The target is a bacterial protein of the YcfA family, or possibly one domain of it. The site in question is made of helical segments, neighbouring loops and a little strand surface, and it mixes charged side chains with nonpolar ones.

Target sequence: MSPRLPNITAKEAASAFAKAGFKLVGQRGSHARMKNAEGVQIVIPMHTGDIKRPLLKAAIKQAGLTETEFRKLL

The binder is a nanobody of 117 residues, starting from this sequence: QVQLQESGGGLVQAGGSLRLSCKASGILLSRYLTTWYRQAPGKERELVALITNAGRASTVDSVKGRFTISRDNVQNTVYLEMNNLKPEDTAVYYCNAKRLGLSIEYWGQGTQVTVSS

The predicted pose of the binder on its target:
């Protein structure tokens, strides 16, 4: 049984996505956009505090990662 | 045509070492998330280690300090160095390559690792 996805900040999530090859490409208000070499974009809300879990799970899915893979990049 | 070919498995005594190789043709592993999985009899396939296209390597806690994943871009090969092997490491080991954000994923056929006590 895999451990559940921990609560993390937007900065921590962005760092994990950077390890997966996503780079910051823009920001609209408090929403950062990151893009990988294949042109896939994800959006990370950069509000203070932890990312709401449904938003984090959606970003992981948009990146093409399973939650298990993402956890290994934290 | 894309192929991932695992090799380097075999029978080894507990405490021994093996180095698995996943050699790719038809793709460049430097552009893929490459993951080693293993599946023991009667168990679900489980992630063991991964290396990102950027070269960041990570392993699961149960093998931390014993297994090391690496990539040789010249040979287009990802390795899993396994040290201090234990009977619970007995499994078929599979190489997986995924291009993140595209529905593109490849699997090798697997290589058997058997650790005797």
């Amino acid at each position: 049984m895999s451990p559940r996805l921990p609560n993390i900040t937007a900065k921590e999530a962005a760092s994990a996505f950077a390890k997966a090859g996503f780079k910051l490409v823009g920001q609209r208000g408090s929403h950062a956009r990151m893009k990988n070499a294949e042109g896939v974009q994800i959006v990370i809300p950069m509000h203070t505090g932890d990312i709401k879990r449904p938003l984090l799970k959606a970003a992981i899915k948009q990146a093409g990662l399973t939650e298990t893979e993402f956890r290994k990049l934290l | 045509q894309v192929q991932l070919q695992e090799s380097g498995g075999g029978l080894v005594q507990a405490g021994g070492s093996l180095r698995l190789s996943c050699k790719a043709s038809g793709i460049l592993l430097s552009r893929y998330l490459t993951t080693w999985y293993r599946q023991a009899p009667g168990k679900e396939r489980e992630l063991v280690a991964l290396i990102t296209n950027a070269g960041r390597a990570s392993t699961v806690d149960s093998v931390k300090g014993r297994f090391t994943i690496s990539r040789d871009n010249v040979q287009n090969t990802v390795y899993l160095e396994m040290n201090n092997l234990k009977p619970e490491d007995t499994a078929v080991y599979y190489c997986n390559a995924k291009r993140l954000g595209l529905s593109i994923e490849y699997w090798g056929q697997g290589t058997q690792v058997t650790v005797s006590s």

Numbering runs sequentially along each chain and follows no antibody scheme. All structures and all shifts in binding described here are computed, and none has been checked by measurement. Each variant is made from, and compared with, the parent sequence, meaning the best design so far.

The first variant changes arginine 56 to aspartate in CDR2 and leucine 100 to serine in CDR3. Predicted binding to the target is impaired. The pair reverses a charge and removes a hydrophobic side chain, but neither parent nor variant can be placed reliably on the target, so contacts offer no explanation.

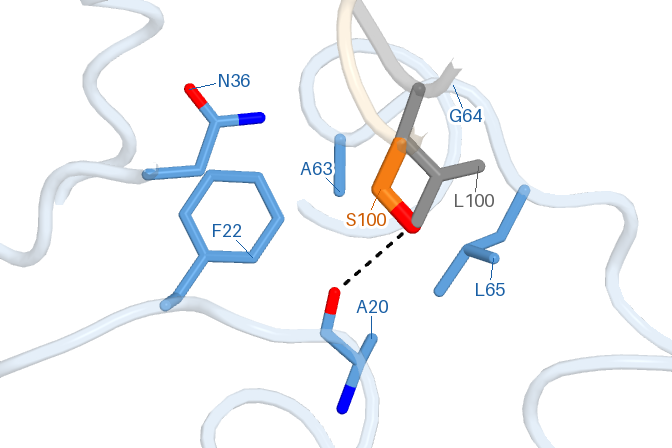
Leucine 100 to serine, with the old side chain gray, the new one orange, and target residues including Ala20, Gly64 and Leu65 blue. Only one of the repeated predictions is pictured each time, with dashes for its possible hydrogen bonds; some don't hold up in repeat predictions, and the text doesn't count them.

With arginine 31 to histidine in CDR1 and leucine 100 to phenylalanine, the modelled interaction suffers. Both changes introduce rings, but the binding geometry is too uncertain to say what those rings meet.

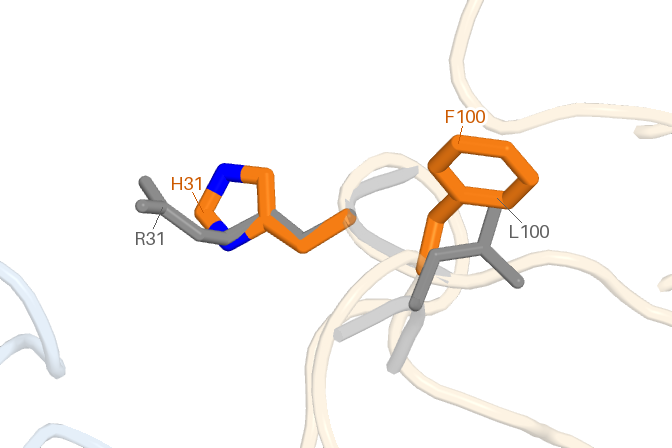
Leucine 100 to phenylalanine and arginine 31 to histidine, with the parent laid onto the variant's pose and no target residue close enough to draw.

For arginine 56 to glutamine with glycine 101 to leucine, computed binding deteriorates. CDR2 loses a charge and CDR3 a flexible residue, again without a trustworthy complex to interpret.

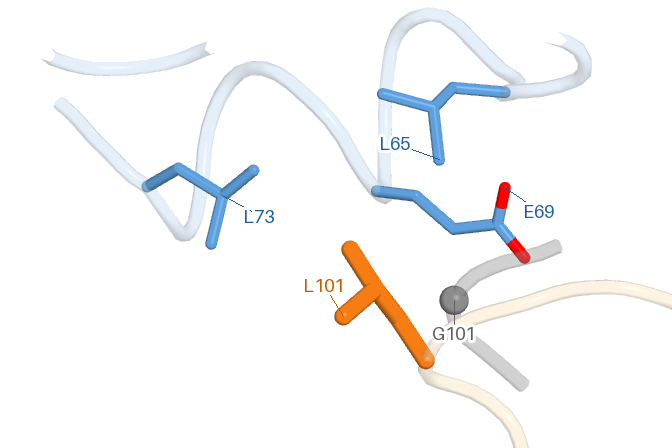
Glycine 101 to leucine near target Leu65, Glu69 and Leu73, with the parent laid onto the variant's pose.

The predicted verdict on arginine 99 to asparagine and leucine 100 to alanine is worsened binding. Both shorten CDR3 side chains, whose partners remain undefined. The starting sequence stays the parent.

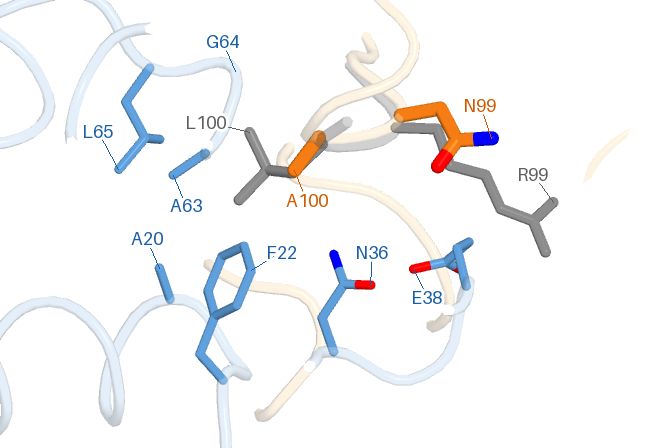
Leucine 100 to alanine and arginine 99 to asparagine near target Asn36, Glu38 and Leu65.

Changing serine 30 to arginine and alanine 54 to valine is predicted to stabilize binding. The binder now takes a credible position, in which Val54 of CDR2 rests against target Lys19, while Arg30 of CDR1 has no lasting target contact. Lysine has a hydrocarbon stem beneath its charge, which plausibly suits valine, although neither change is tested alone. Both enter the parent sequence.

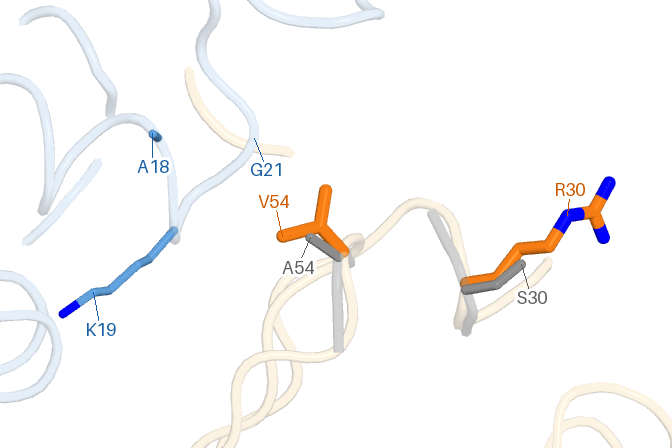
Alanine 54 to valine and serine 30 to arginine, with target Ala18, Lys19 and Gly21.

With threonine 52 to glutamine and serine 58 to glutamate, both in CDR2, the binder is expected to bind far less avidly. In the parent, Thr52 hydrogen-bonds to the backbone of target Lys19 and nestles against target Lys19 and Ala20. Binder Ser58 lies against target Lys72 and hydrogen-bonds to its backbone. The variant has no dependable placement, perhaps because longer side chains cannot fit where short hydroxyl groups reach the target's main chain.

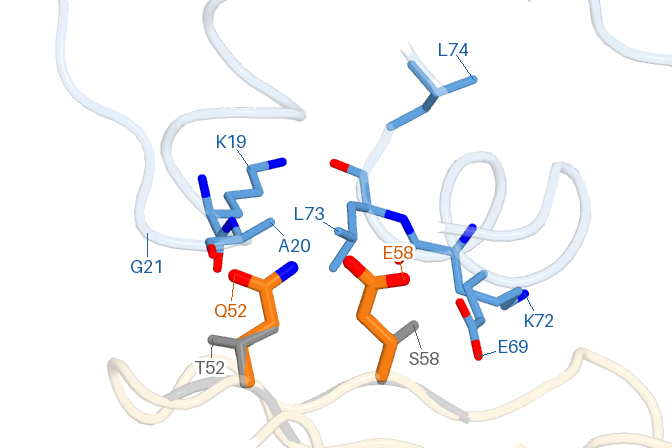
Threonine 52 to glutamine and serine 58 to glutamate, laid onto the parent's pose near target Lys19, Ala20 and Lys72.

Under serine 58 to asparagine and leucine 102 to phenylalanine, predicted binding is greatly impaired. The parent's Ser58 bonds to the target backbone, and its Leu102 in CDR3 leans on target Glu38 and Val40. Added bulk at either place might be why the variant finds no settled position.

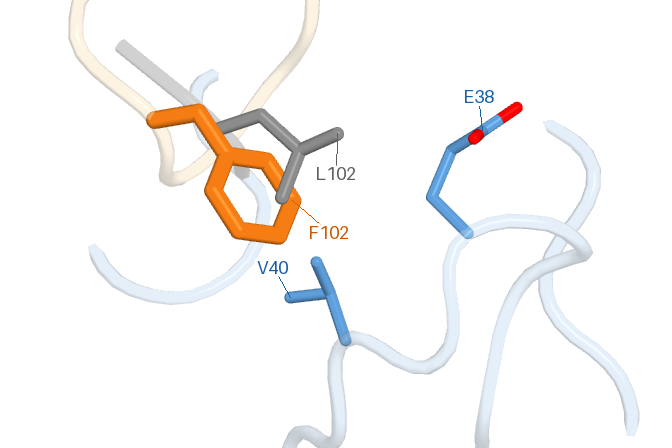
Leucine 102 to phenylalanine, laid onto the parent's pose beside target Glu38 and Val40.

After changing arginine 31 to methionine and leucine 33 to threonine, the modelled interaction suffers badly. In the parent's CDR1, Arg31 forms a salt bridge with target Glu38, and Leu33 sits against target Glu69. Methionine has no charge and threonine offers less nonpolar surface, so either could contribute, though the variant's own contacts cannot be assigned.

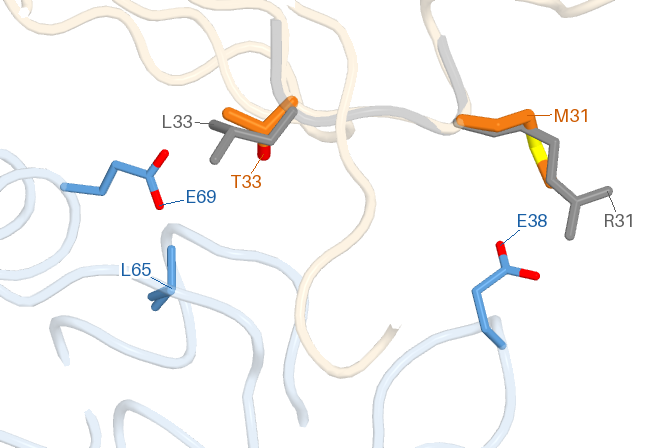
Arginine 31 to methionine and leucine 33 to threonine, laid onto the parent's pose near target Glu38, Leu65 and Glu69.

For lysine 98 to serine with leucine 100 to arginine, computed binding deteriorates sharply. The parent's Lys98 hydrogen-bonds to the backbone of target Gly64 and forms a salt bridge with target Glu69. Its Leu100 contacts target Ala20 and Leu65, and bonds through its own backbone to target Asn36. Serine lacks lysine's reach and charge, while arginine brings charge to a nonpolar patch, which may explain why no reliable complex emerges.

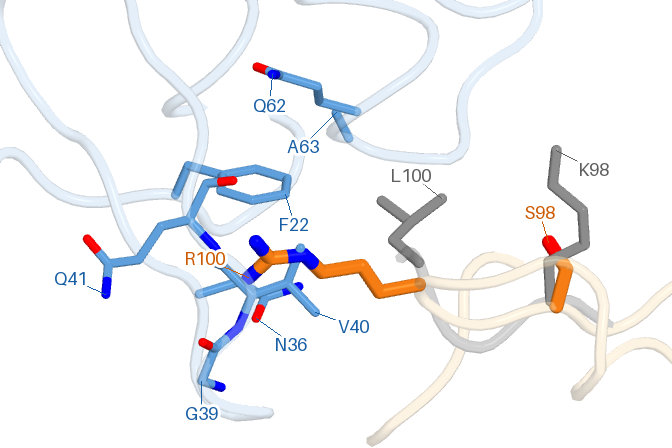
Leucine 100 to arginine and lysine 98 to serine, laid onto the parent's pose near target Phe22, Asn36 and Val40.

The predicted verdict on arginine 56 to tyrosine and leucine 102 to asparagine is greatly improved binding. Binder Arg56 lies against target Lys19, putting like charges close together. Tyr56 keeps that contact without the charge and also reaches target Leu73. Binder Asn102 gives up leucine's contacts with target Glu38 and Val40. Elsewhere, binder Leu100 leaves target Ala20, and binder Gly101 loses a bond between its backbone and that of target Ala63. Relieved repulsion and aromatic packing probably outweigh these losses, but the two changes are not separated. Both are carried forward.

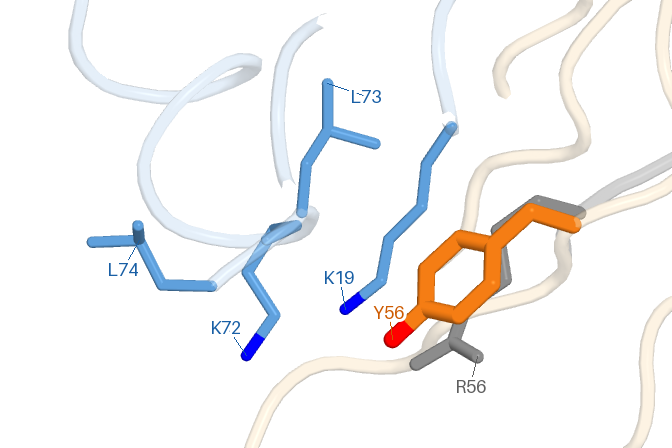
Arginine 56 to tyrosine among target Lys19, Lys72, Leu73 and Leu74.

Changing tyrosine 56 to tryptophan and lysine 98 to tyrosine is predicted to be strongly destabilizing for binding. The binder's position becomes uncertain. Tryptophan may be too large for tyrosine's place against target Lys19 and Leu73, but losing the salt bridge from Lys98 to target Glu69 could be enough by itself.

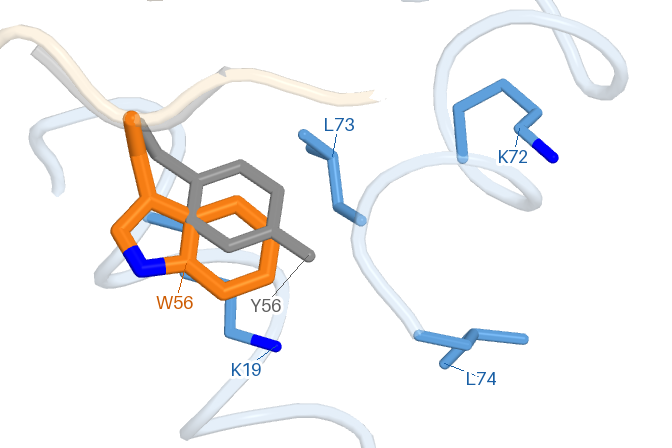
Tyrosine 56 to tryptophan, laid onto the parent's pose near target Lys19 and Leu73.

With asparagine 53 to serine and glycine 55 to alanine, the binder is expected to bind more avidly. Ser53 only grazes target Ala20 and Gly21, as asparagine does, and binder position 55 has no persistent target contact before or after. The contacts do not explain the gain; an effect on the shape of CDR2 is one possibility. Both changes join the parent sequence.

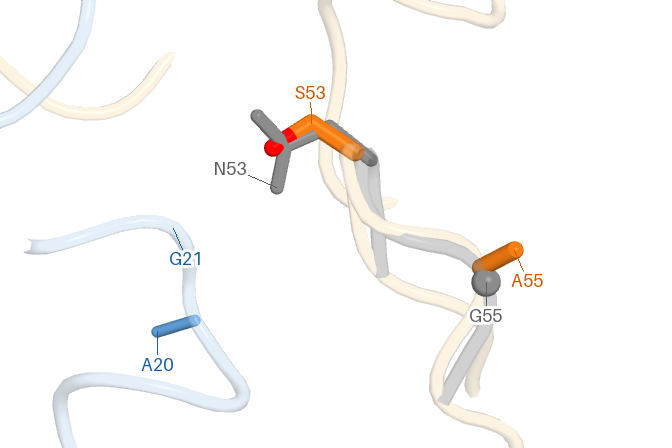
Asparagine 53 to serine and glycine 55 to alanine near target Ala20 and Gly21.

Under tyrosine 56 to phenylalanine and leucine 100 to proline, predicted binding is severely impaired. Phe56 still meets target Lys19 and Leu73. Pro100, however, trades leucine's packing against target Gly64 and Leu65 for glancing contact with target Ala20, Asn36 and Val40. The binder shifts, and its Thr52 parts from target Ala20. Proline looks the likelier cause, though the missing tyrosine hydroxyl may matter too.

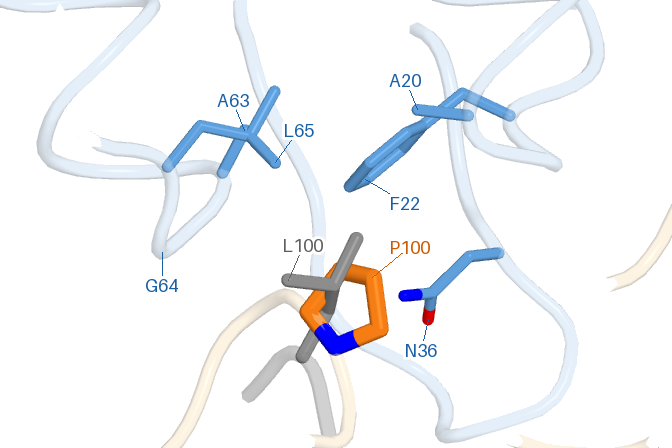
Leucine 100 to proline near target Ala20, Asn36, Gly64 and Leu65.

With arginine 99 to aspartate and leucine 100 to methionine, the modelled interaction suffers heavily. The parent's Arg99 lies along target Glu38 in a salt bridge, whereas Asp99 sets a negative charge beside it, presumably turning attraction into repulsion. Binder Met100 retains target Leu65 but loses target Gly64.

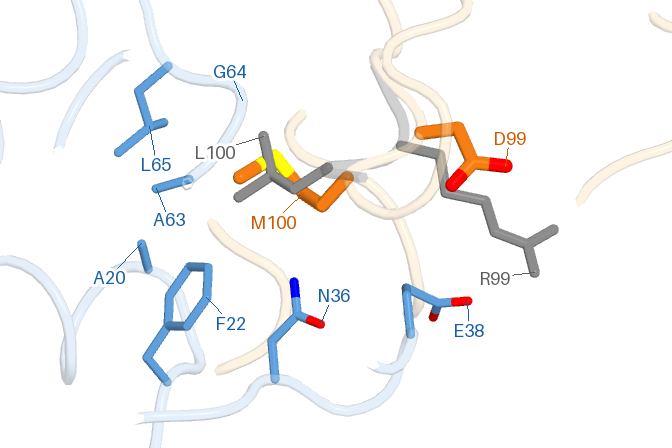
Leucine 100 to methionine and arginine 99 to aspartate near target Glu38, Gly64 and Leu65.

For threonine 52 to tyrosine with serine 58 to aspartate, computed binding deteriorates steeply. The small residues that bond to the backbone at target Lys19 and Lys72 are replaced, and no credible placement remains. An acid near a target lysine might seem attractive, but a close fit to the backbone appears to matter more here.

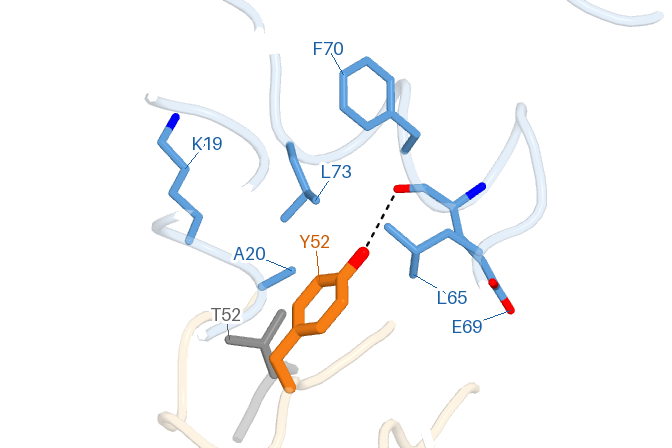
Threonine 52 to tyrosine among target Lys19, Ala20, Glu69 and Leu73.

The predicted verdict on threonine 52 to valine and lysine 98 to glycine is much worse binding. Valine has threonine's shape without the hydroxyl that bonds to target Lys19, and glycine has no side chain to reach target Gly64 or Glu69. Either loss could account for the poorly defined complex.

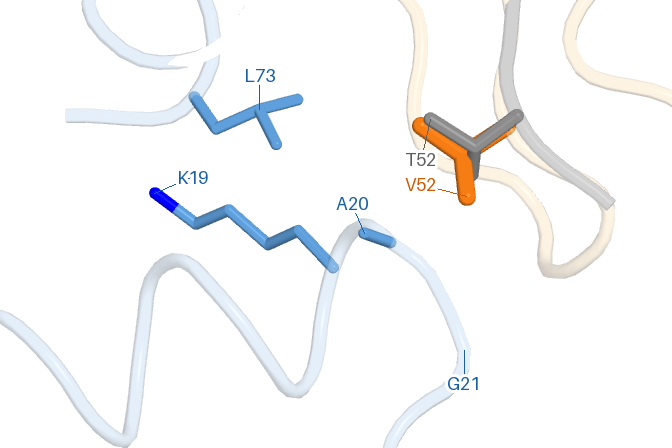
Threonine 52 to valine, laid onto the parent's pose near target Lys19, Ala20 and Gly21.

Changing leucine 33 to phenylalanine and leucine 100 to glycine is predicted to destabilize binding greatly. Phe33 keeps contact with target Glu69 and adds target Leu65, while binder Tyr37 gains a hydrogen bond to that glutamate. Yet Gly100 merely brushes target Val40, Ala63 and Gly64. The new contacts apparently cannot make up for leucine's lost packing against target Gly64 and Leu65.

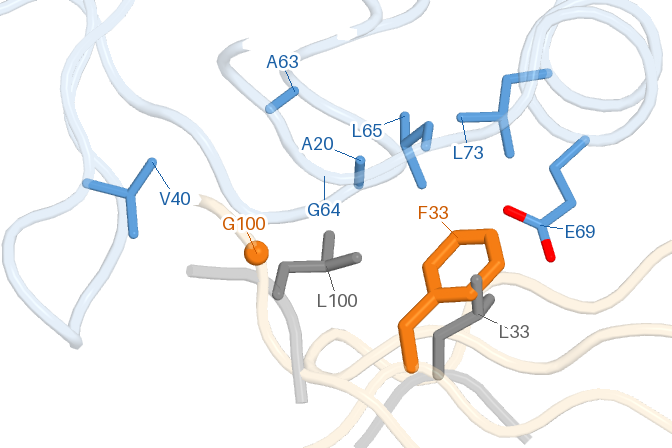
Leucine 100 to glycine and leucine 33 to phenylalanine near target Gly64, Leu65 and Glu69.

With leucine 33 to phenylalanine and glycine 101 to valine, the binder is expected to bind less avidly. Phe33 now meets target Ala20 and Leu65 instead of Glu69, and the binder's framework residue Leu47 also leaves that glutamate. Where Gly101 skims target Val40 and Ala63, Val101 presses on target Glu38 and Val40 and bonds through its backbone to the former. Binder Leu100 gains contact with target Phe22. The contacts do not clearly explain the decline, though lost packing around target Glu69 may contribute.

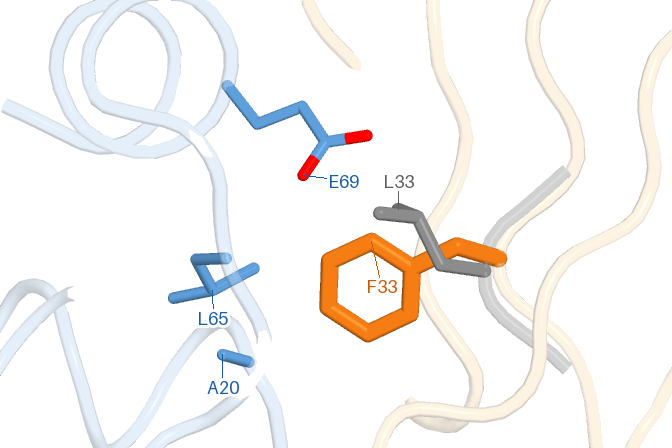
Leucine 33 to phenylalanine beside target Ala20, Leu65 and Glu69.

Under threonine 52 to leucine and leucine 100 to asparagine, predicted binding is greatly impaired. Leu52 has no hydroxyl for the backbone of target Lys19, and Asn100 offers a polar amide where leucine covers target Gly64 and Leu65. Either mismatch could leave the binder without a reliable position, as seen here.

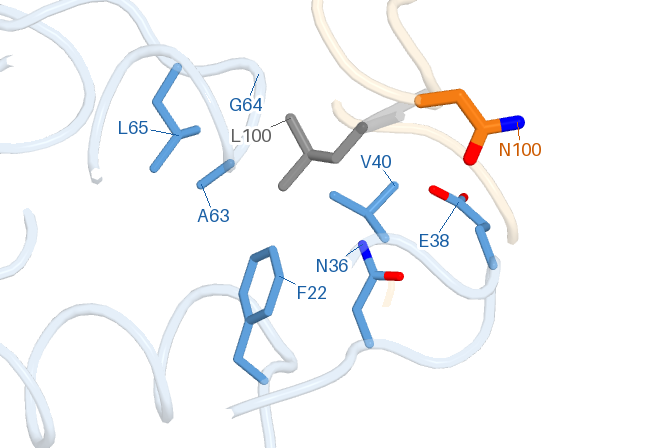
Leucine 100 to asparagine near target Phe22, Asn36, Gly64 and Leu65.

The best design overall carries serine 30 to arginine, asparagine 53 to serine, alanine 54 to valine, glycine 55 to alanine, arginine 56 to tyrosine and leucine 102 to asparagine. It is predicted to bind far better than the start, and its interface is modelled with confidence.

Its sequence: QVQLQESGGGLVQAGGSLRLSCKASGILLRRYLTTWYRQAPGKERELVALITSVAYASTVDSVKGRFTISRDNVQNTVYLEMNNLKPEDTAVYYCNAKRLGNSIEYWGQGTQVTVSS

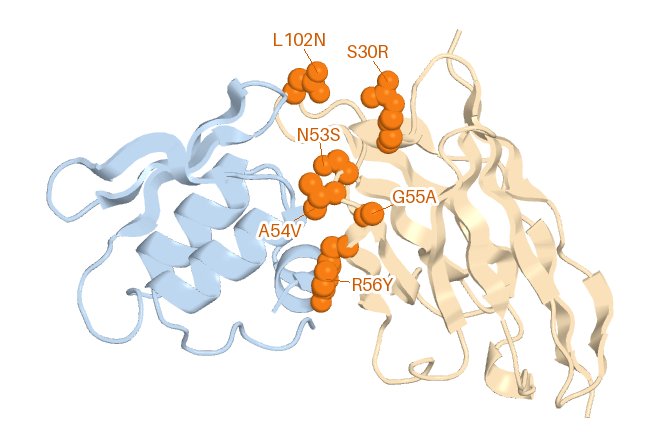
The whole final complex, with the target pale blue, the binder pale orange and the side chains that differ from the start as orange spheres.

Because every variant pairs two changes, what this target wants at any single position is an inference. In CDR2, the predictions favor small hydroxyl side chains, Thr52 and Ser58, that bond to the backbone of target Lys19 and Lys72. They also favor uncharged packing around target Lys19, supplied by Val54 and Tyr56, with the tyrosine extending to target Leu73. Binder Leu33, Leu47, Leu50 and Val60 together lay aliphatic surface along target Thr68, Glu69 and Lys72, and the backbone of binder Thr59 bonds to that lysine.

Opposite the target's glutamates, the predictions favor positive side chains: Arg31 and Arg99 for target Glu38, and Lys98 for target Glu69 and the backbone of target Gly64. At binder position 100 they favor leucine, against target Gly64 and Leu65, since every variant replacing it fares worse. They argue against enlarging positions 52 or 58 or removing their hydroxyls, giving up the salt bridges, putting phenylalanine at position 33, and placing a like charge beside target Lys19 or Glu38.